Engineer: What is the target, and where does the binder sit on it?

Analyst: It is a DUF86 domain-containing protein from an unclassified Agreia, and the sequence may be just one domain of it. The site is a largely helical surface with adjoining loops, where nonpolar side chains lie among charged ones. Nothing here rests on binding measurements: every structure and effect is a prediction.

Engineer: This is the target sequence: MTDEQRARFRAIDPDDARPAQLKVSVTAELVMHMQELVVDSAAIVEAGADVFLSDGGRLARHAADAIIIKFHELADRMPMEVQERHPDISWTDLRGMRNRLGHNYRQTDYRIVWTTLTKDLPAIAASVRGES

The starting binder is a 124-residue nanobody: DVQLVESGGGLVQPGGSLRLSCAYSGSIDSILLVDWYRQAPGKERELVAGIIVFSLVRADSTNYADSVKGRFTISRDSAKNTVYLQMNSLKPEDTAVYYCNAQVDRGGPGYHYWGQGTQVTVSS

Co-folded model of the target and the binder:
């Protein structure tokens, strides 16, 4: 066992007495992660629709698919009370989008993905921001 | 299945206007987007305008070919199950058969449904 490994074990043990961090509610954590996904999409959005839809945009399209799938996972964990306060969001269509991207990415018209990424996800994240 | 019927084509002078209609019926809740295409004799079918009706926040989004931007407007009347293409400042180069196309989510491979087409002729 190296001295570095031994030091790491010691540092873990003494921290039980530290002041606890403030708890973040489940909803606030979900909202925060939704905002992070919108931020992650910024490079894709900045490159523009023409690049995204071109042959050279293939990796960006894979990344967009992953962002939307992760966004759905966060939305699916939203408490029902939160979903009911936001009837302008189609929570069921978000599940349908995730299913299409997960199973049928070759048949996806990426104009739909572009619109979802640039319009819908930022609007949803903004709408639920007050729930944190 | 989705059925599409185009109408509104005709003969018009350069600088004139026409409005095309695409009435859709059948399994309409599964429609993701509606496109207008055109095909001139001896040329490939080309995308003219599209309207994306699938939205997580219930708002339509539109797109246009560069050759028609500022002259053509695509819109939708969901109560009438109809998509419109308003064509202004028409040019002889706009002469073509215009087709509407619906892309549909069937829970598997995407499907495209085509109308029969409507002729637009721009001639002096």
């Amino acid at each position: 066992m190296t001295d570095e490994q031994r030091a790491r074990f010691r540092a873990i043990d003494p921290d039980d007495a530290r002041p606890a961090q403030l708890k973040v509610s489940v909803t606030a954590e979900l909202v925060m992660h939704m905002q992070e996904l919108v931020v992650d999409s910024a490079a894709i959005v900045e490159a523009g629709a023409d690049v995204f839809l071109s042959d050279g945009g293939r990796l960006a399209r894979h990344a967009a698919d992953a962002i939307i799938i992760k966004f759905h996972e966060l939305a699916d964990r939203m408490p029902m009370e939160v979903q009911e306060r936001h009837p302008d969001i189609s929570w069921t269509d978000l599940r349908g989008m995730r299913n299409r991207l997960g199973h049928n990415y070759r048949q996806t018209d990426y104009r739909i993905v572009w619109t979802t990424l640039t319009k819908d996800l930022p609007a949803i994240a903004a709408s639920v921001r007050g729930e944190s | 299945d989705v059925q599409l019927v185009e109408s509104g084509g005709g003969l018009v002078q350069p600088g004139g206007s026409l409005r095309l209609s695409c009435a859709y019926s059948g399994s309409i809740d599964s429609i993701l987007l509606v496109d207008w295409y055109r095909q001139a004799p001896g040329k490939e079918r080309e995308l003219v305008a599209g309207i994306i009706v699938f939205s997580l926040v219930r708002a339509d989004s539109t797109n246009y070919a560069d050759s028609v931007k500022g002259r053509f407007t695509i819109s939708r009347d969901s109560a009438k199950n109809t998509v419109y293409l308003q064509m202004n400042s028409l040019k002889p180069e706009d002469t073509a058969v215009y087709y509407c196309n619906a892309q549909v989510d069937r829970g598997g491979p995407g499907y495209h449904y085509w109308g029969q087409g409507t002729q637009v002729t721009v001639s002096s």

Numbering runs sequentially along each chain, without an antibody scheme. How do the two meet?

Analyst: The binder's CDR1 rests against target Asp109 and Ile112, and its Asp35 pairs with target Arg111. CDR2 stretches across the helices from target Asp93 and Met97 to Asp120 and Ile124. CDR3 reaches target Arg100 and Gln107, while framework residues hydrogen-bond to target Arg111 and Lys119.

Engineer: Each variant is built on the best design so far, the incumbent, and compared with it. What does p.Leu56Lys in CDR2 do?

Analyst: It comes out behind in the prediction. Leu56 lies against target Asp93, Leu94, Asp120 and Ile124, and its backbone hydrogen-bonds to target Ser90 and Asp120. The lysine variant has no reliable modelled placement. The nearby aspartates might seem to invite a positive charge, but the spot probably needs a nonpolar side chain against target Leu94 and Ile124.

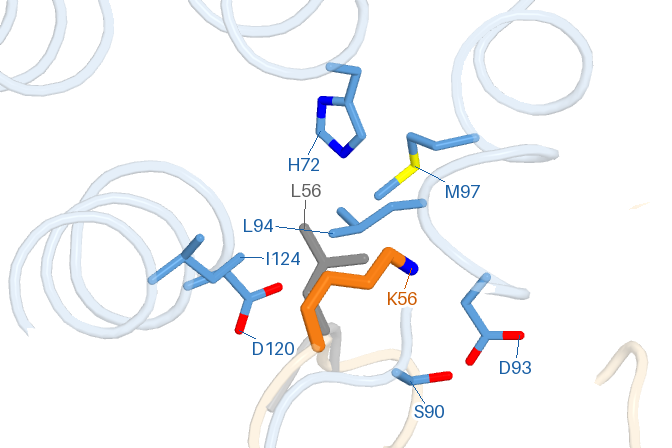
The p.Leu56Lys site with target Ser90, Asp93, Leu94, Asp120 and Ile124, showing the old side chain in gray, the new one in orange and target residues in blue. Here and below, any dashes link polar atoms that lie close in one sampled model; the description keeps to bonds found in a majority of the models.

Engineer: What about p.Asp105Gln in CDR3?

Analyst: That is expected to hurt. Asp105 sits against target Arg100 and forms a salt bridge with it. Glutamine can hydrogen-bond but has no charge to offer the arginine, which may be why this variant's binding position is uncertain.

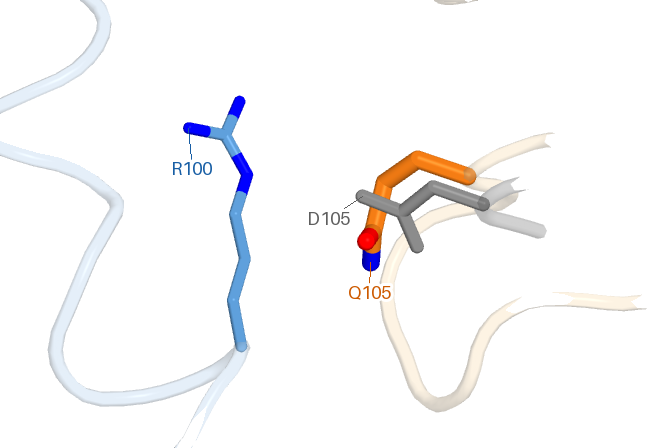
The p.Asp105Gln site beside target Arg100.

Engineer: Suppose p.Ile52Met in CDR2 is combined with p.Asp105Ala.

Analyst: The pair is a predicted loss. Binder Ile52 contacts target Arg111 and Ile112, and methionine replaces its branched shape with a longer, more flexible chain. Alanine removes the charge facing target Arg100. No dependable complex emerges, and either mutation could be responsible.

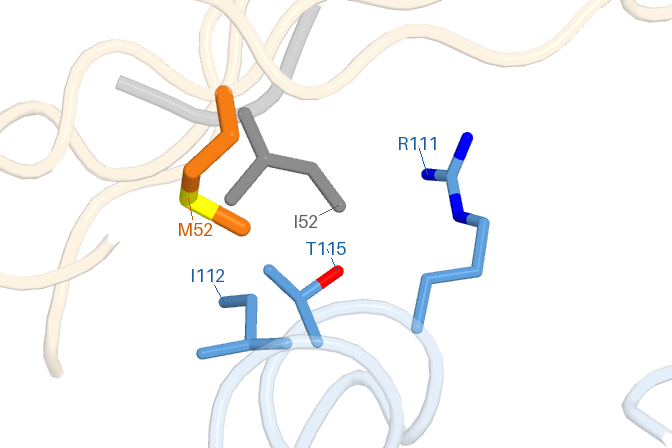
The p.Ile52Met site with target Arg111, Ile112 and Thr115, the variant laid onto the earlier design's pose.

Engineer: And p.Ile52Val alone?

Analyst: Valine comes out ahead in the prediction, and this variant becomes the incumbent. It keeps the contacts with target Arg111 and Ile112 and adds Thr115. Binder Ser61 also gains hydrogen bonds to target Thr115 and Lys119. Valine is branched like isoleucine but one carbon smaller, so it may let this face of the binder settle closer to the helix.

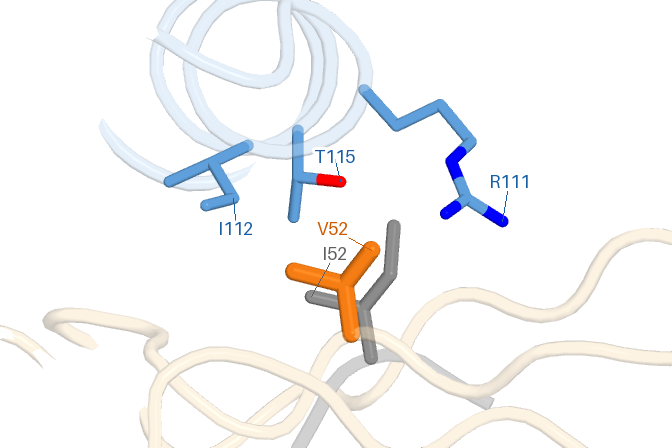
The p.Ile52Val site with target Arg111, Ile112 and Thr115.

Engineer: With Val52 in place, how does p.Gly107Gln in CDR3 fare?

Analyst: The prediction is essentially unchanged, so the incumbent stays. Neither glycine nor glutamine at this binder position makes lasting contact with the target. The hydrogen bond from binder Ser61 to target Lys119 disappears, at no evident cost.

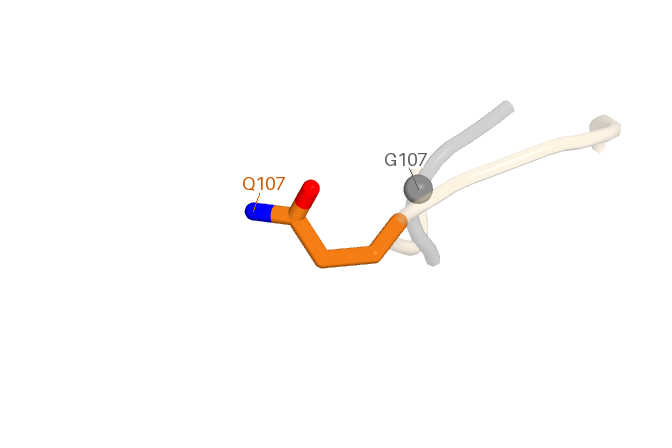
The p.Gly107Gln site, with the old binder laid onto the new pose and no target residue near enough to draw.

Engineer: What happens with p.Phe54Ile in CDR2 together with p.Asp105Ser?

Analyst: They bring a large predicted loss, with no trustworthy placement on the target. Binder Phe54 covers target Asp93 and Met97, and aromatic rings generally sit well against methionine. Isoleucine lacks that broad face, while serine gives up the salt bridge to target Arg100. The blame cannot be divided, though every variant so far without Asp105 has fallen behind.

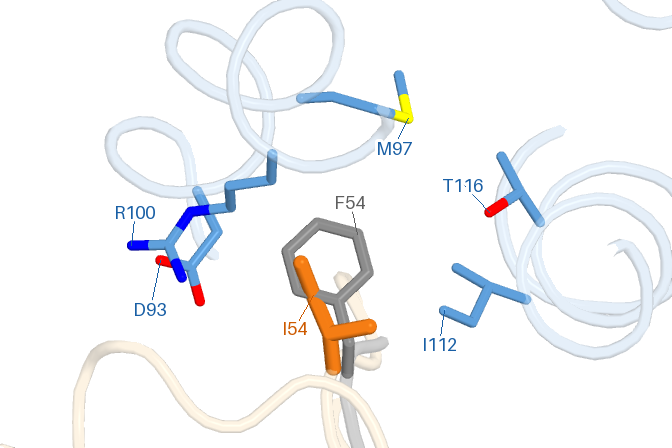
The p.Phe54Ile site with target Asp93, Met97, Arg100, Ile112 and Thr116.

Engineer: What does p.Gly107Ala do?

Analyst: It comes out about level in the prediction and is not kept. Like glycine, alanine has no persistent contact with the target. The loop apparently tolerates a side chain here without profiting from it.

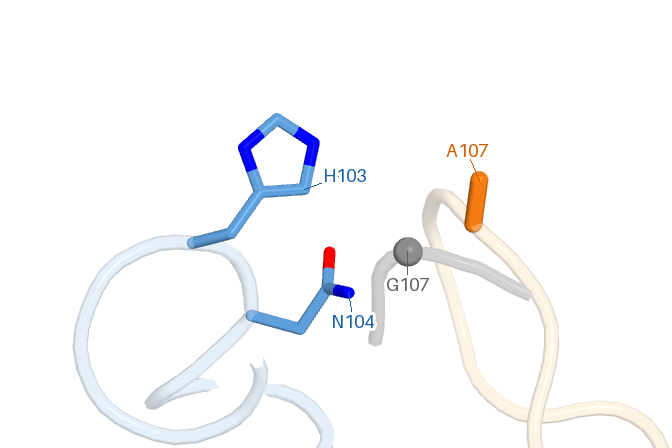
The p.Gly107Ala site with target His103 and Asn104.

Engineer: And p.Gly107Trp at the same position?

Analyst: Tryptophan is expected to hurt. It only grazes target Asn99, while binder Gln103 loses a hydrogen bond to target Asp109. Since alanine and glutamine are tolerated, the likely problem is the bulky ring disturbing CDR3, more than the loss of glycine's flexibility.

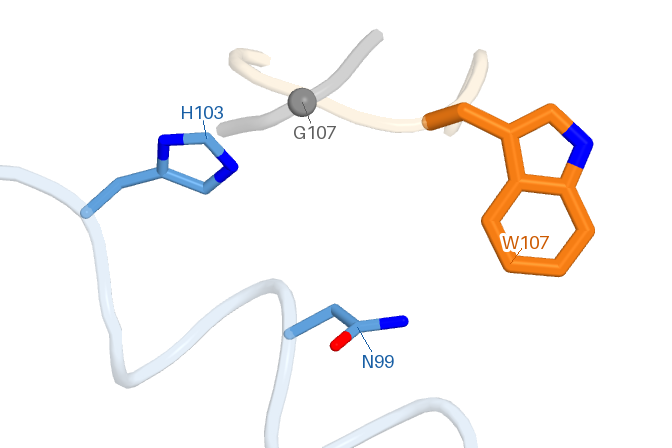
The p.Gly107Trp site with target Asn99 and His103.

Engineer: In CDR1, what is the effect of p.Leu33Lys?

Analyst: The variant falls far behind in the prediction. Leu33 nestles against target Asp109 and Ile112, whereas the lysine version finds no convincing position. Lysine could in principle pair with the aspartate, but it would probably put a charge against target Ile112 and near Arg111.

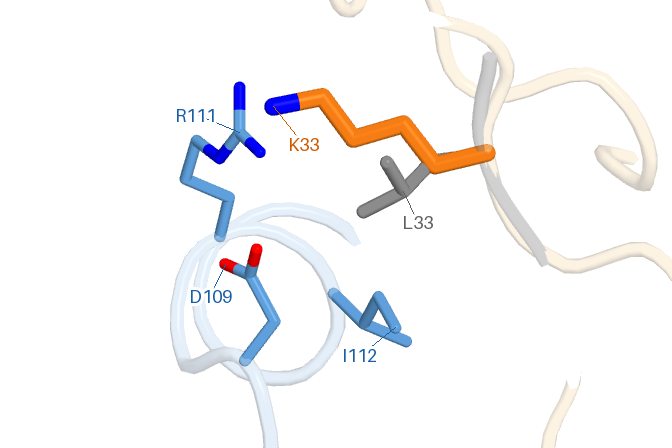
The p.Leu33Lys site with target Asp109, Arg111 and Ile112, the variant laid onto the earlier design's pose.

Engineer: Does p.Leu33Phe behave differently?

Analyst: It too is a large predicted loss, and again the complex is too uncertain to read new contacts from. Phenylalanine is nonpolar, so that property alone is not enough. The space beside target Asp109 and Ile112 seems to suit leucine's size and shape as well.

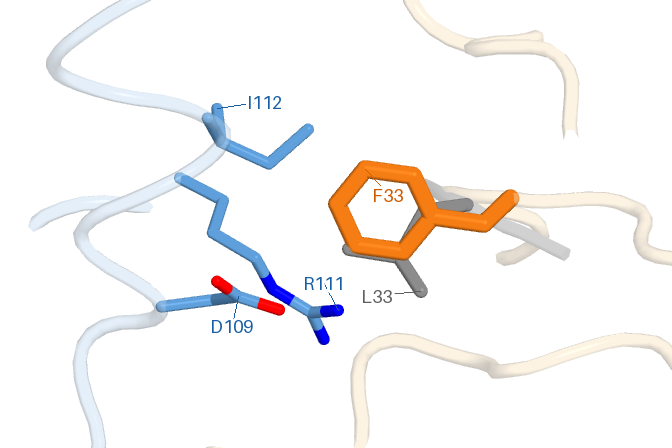
The p.Leu33Phe site with target Asp109, Arg111 and Ile112.

Engineer: How about p.Leu56Arg with p.Pro109Ile in CDR3?

Analyst: Together they are expected to hurt badly, and the binder has no settled placement. Arginine puts a charge where Leu56 meets target Leu94 and Ile124, and isoleucine replaces the proline resting on target Gln107. The earlier lysine result makes position 56 a suspect, but this variant does not separate the mutations.

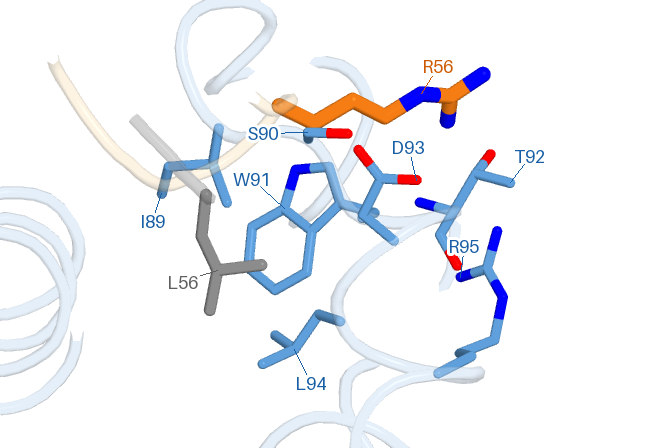
The p.Leu56Arg site with target Ser90, Asp93, Leu94 and their neighbours, the variant laid onto the earlier design's pose.

Engineer: And p.Pro109Ile paired with p.Gly110Glu?

Analyst: This is a predicted gain, and both mutations enter the incumbent. Binder Ile109 only brushes target Asn104, in place of the proline's contact with Gln107. Binder Gly110 hardly reached target Gln107, but glutamate lies against target Arg100 and forms a salt bridge with it. Binder Ser61 loses its hydrogen bond to target Thr115. The new charge pair is a plausible contributor, although neither mutation is seen alone.

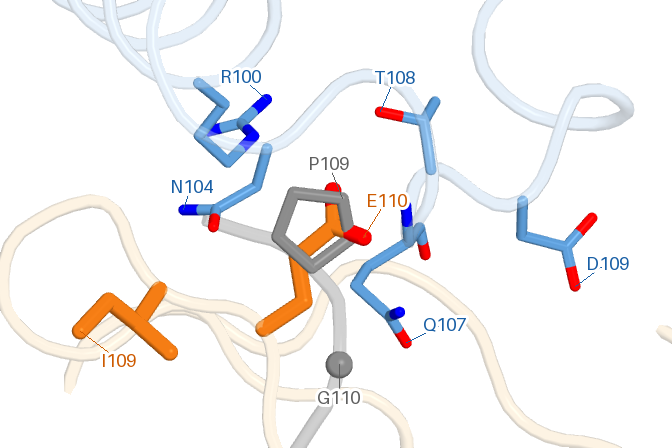
The p.Gly110Glu and p.Pro109Ile sites with target Arg100, Asn104, Gln107, Thr108 and Asp109, the old binder laid onto the new pose.

Engineer: On that background, what does p.Gln103Lys in CDR3 do?

Analyst: It is expected to help, and Lys103 is carried forward. Glutamine touches target Asp109 and hydrogen-bonds to it, while lysine keeps the contact and forms a salt bridge, at the price of approaching the positive target Arg111. Binder Glu110 also shifts, leaving target Arg100 to lie on Thr108 and hydrogen-bond to the backbone of target Asp109. The gain may come from both the charge pairing and that rearrangement. Glu110's salt bridge is evidently dispensable here.

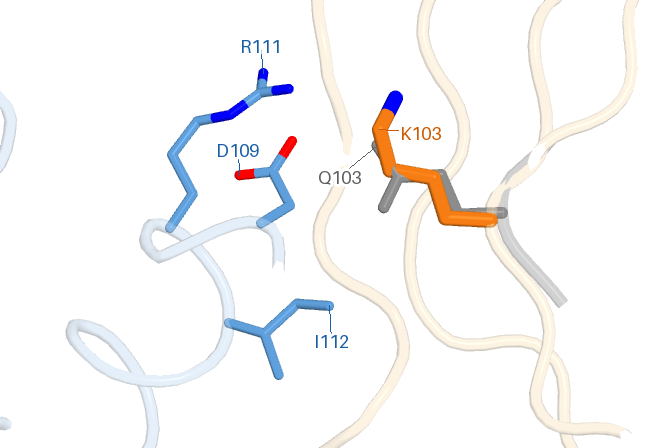
The p.Gln103Lys site with target Asp109, Arg111 and Ile112.

Engineer: What of p.Val57Tyr and p.Ala59Gln, both in CDR2?

Analyst: That variant comes out behind in the prediction. Val57 contacts target Asp120 and Ala123. Tyrosine spreads over target Asp88, Ile89, Ala123, Ile124 and Ser127, hydrogen-bonding to Ser127 and, through its backbone, to Asp120. Ala59 just skims target Thr115, whereas glutamine lies against target Lys119. Meanwhile binder Asp60 loses its backbone hydrogen bond to that lysine. The larger side chains might displace the loop, but the contacts do not clearly explain the loss.

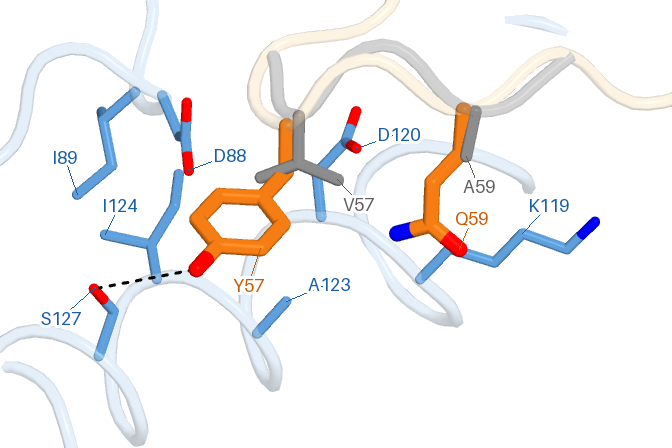
The p.Val57Tyr and p.Ala59Gln sites with target Asp88, Ile89, Lys119, Asp120, Ala123, Ile124 and Ser127.

Engineer: How does p.Leu33Trp fare?

Analyst: The predicted loss is large. In the incumbent, Leu33 fits among target Asp109, Arg111 and Ile112, and with tryptophan no credible arrangement appears. Taken with lysine and phenylalanine, this suggests a snug space that takes neither a long charged chain nor an aromatic ring.

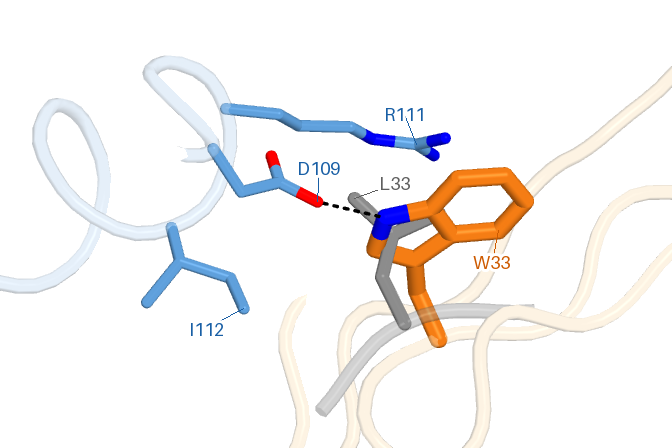
The p.Leu33Trp site with target Asp109, Arg111 and Ile112.

Engineer: And p.Tyr111Val with p.His112Asn in CDR3?

Analyst: They come out ahead in the prediction, and both are kept. Binder position 111 makes no sustained target contact before or after, and asparagine gives up His112's hydrogen bond to the backbone of target Gln107. Elsewhere, binder Phe54 gains contact with target Arg100, and binder Lys103 is no longer close to target Arg111. An indirect adjustment of the loop could account for this, but the mutated residues' own contacts do not, and neither can be credited separately.

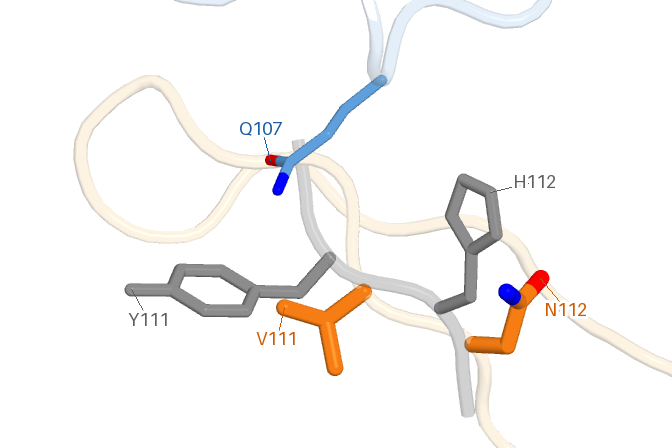
The p.His112Asn and p.Tyr111Val sites with target Gln107.

Engineer: Which design is best overall?

Analyst: The one carrying p.Ile52Val, p.Gln103Lys, p.Pro109Ile, p.Gly110Glu, p.Tyr111Val and p.His112Asn. It comes out far ahead of the start in the prediction, with a confidently modelled interface.

Its sequence is: DVQLVESGGGLVQPGGSLRLSCAYSGSIDSILLVDWYRQAPGKERELVAGIVVFSLVRADSTNYADSVKGRFTISRDSAKNTVYLQMNSLKPEDTAVYYCNAKVDRGGIEVNYWGQGTQVTVSS

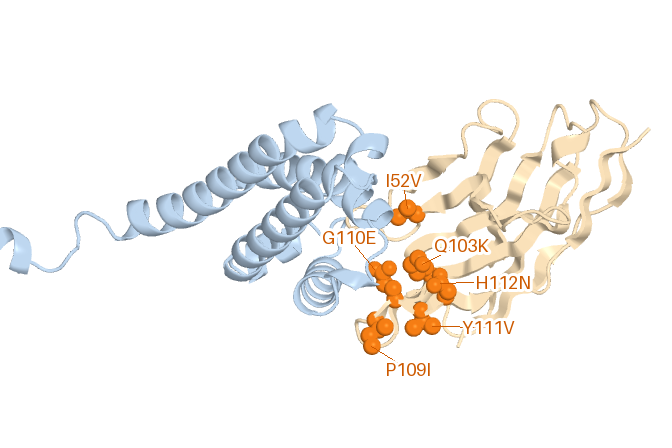
The whole final complex, with the target in pale blue, the binder in pale orange and the side chains that differ from the start as orange spheres.

Engineer: So what does this target want from a binder?

Analyst: The predictions favor closely fitted nonpolar side chains: leucine at binder position 33 and valine at 52 around target Arg111 and Ile112, and leucine at 56 against target Leu94 and Ile124. Phe54 over target Met97 looks worth keeping, though it is only changed alongside another mutation.

Around those, they favor complementary charges, with binder Asp105 facing target Arg100 and binder Lys103 beside target Asp109. Binder Asp35 pairs with target Arg111 and binder Ser55 hydrogen-bonds to target Asp120, although neither is varied. Binder Glu110 rests on target Thr108, and CDR3 appears open to change from positions 109 to 112.

The predictions argue against a positive charge at binder positions 33 or 56, aromatic rings at 33, tryptophan at 107 and removal of the acid at 105. They also disfavor enlarging 57 and 59 together, where a wider footprint brings no predicted gain.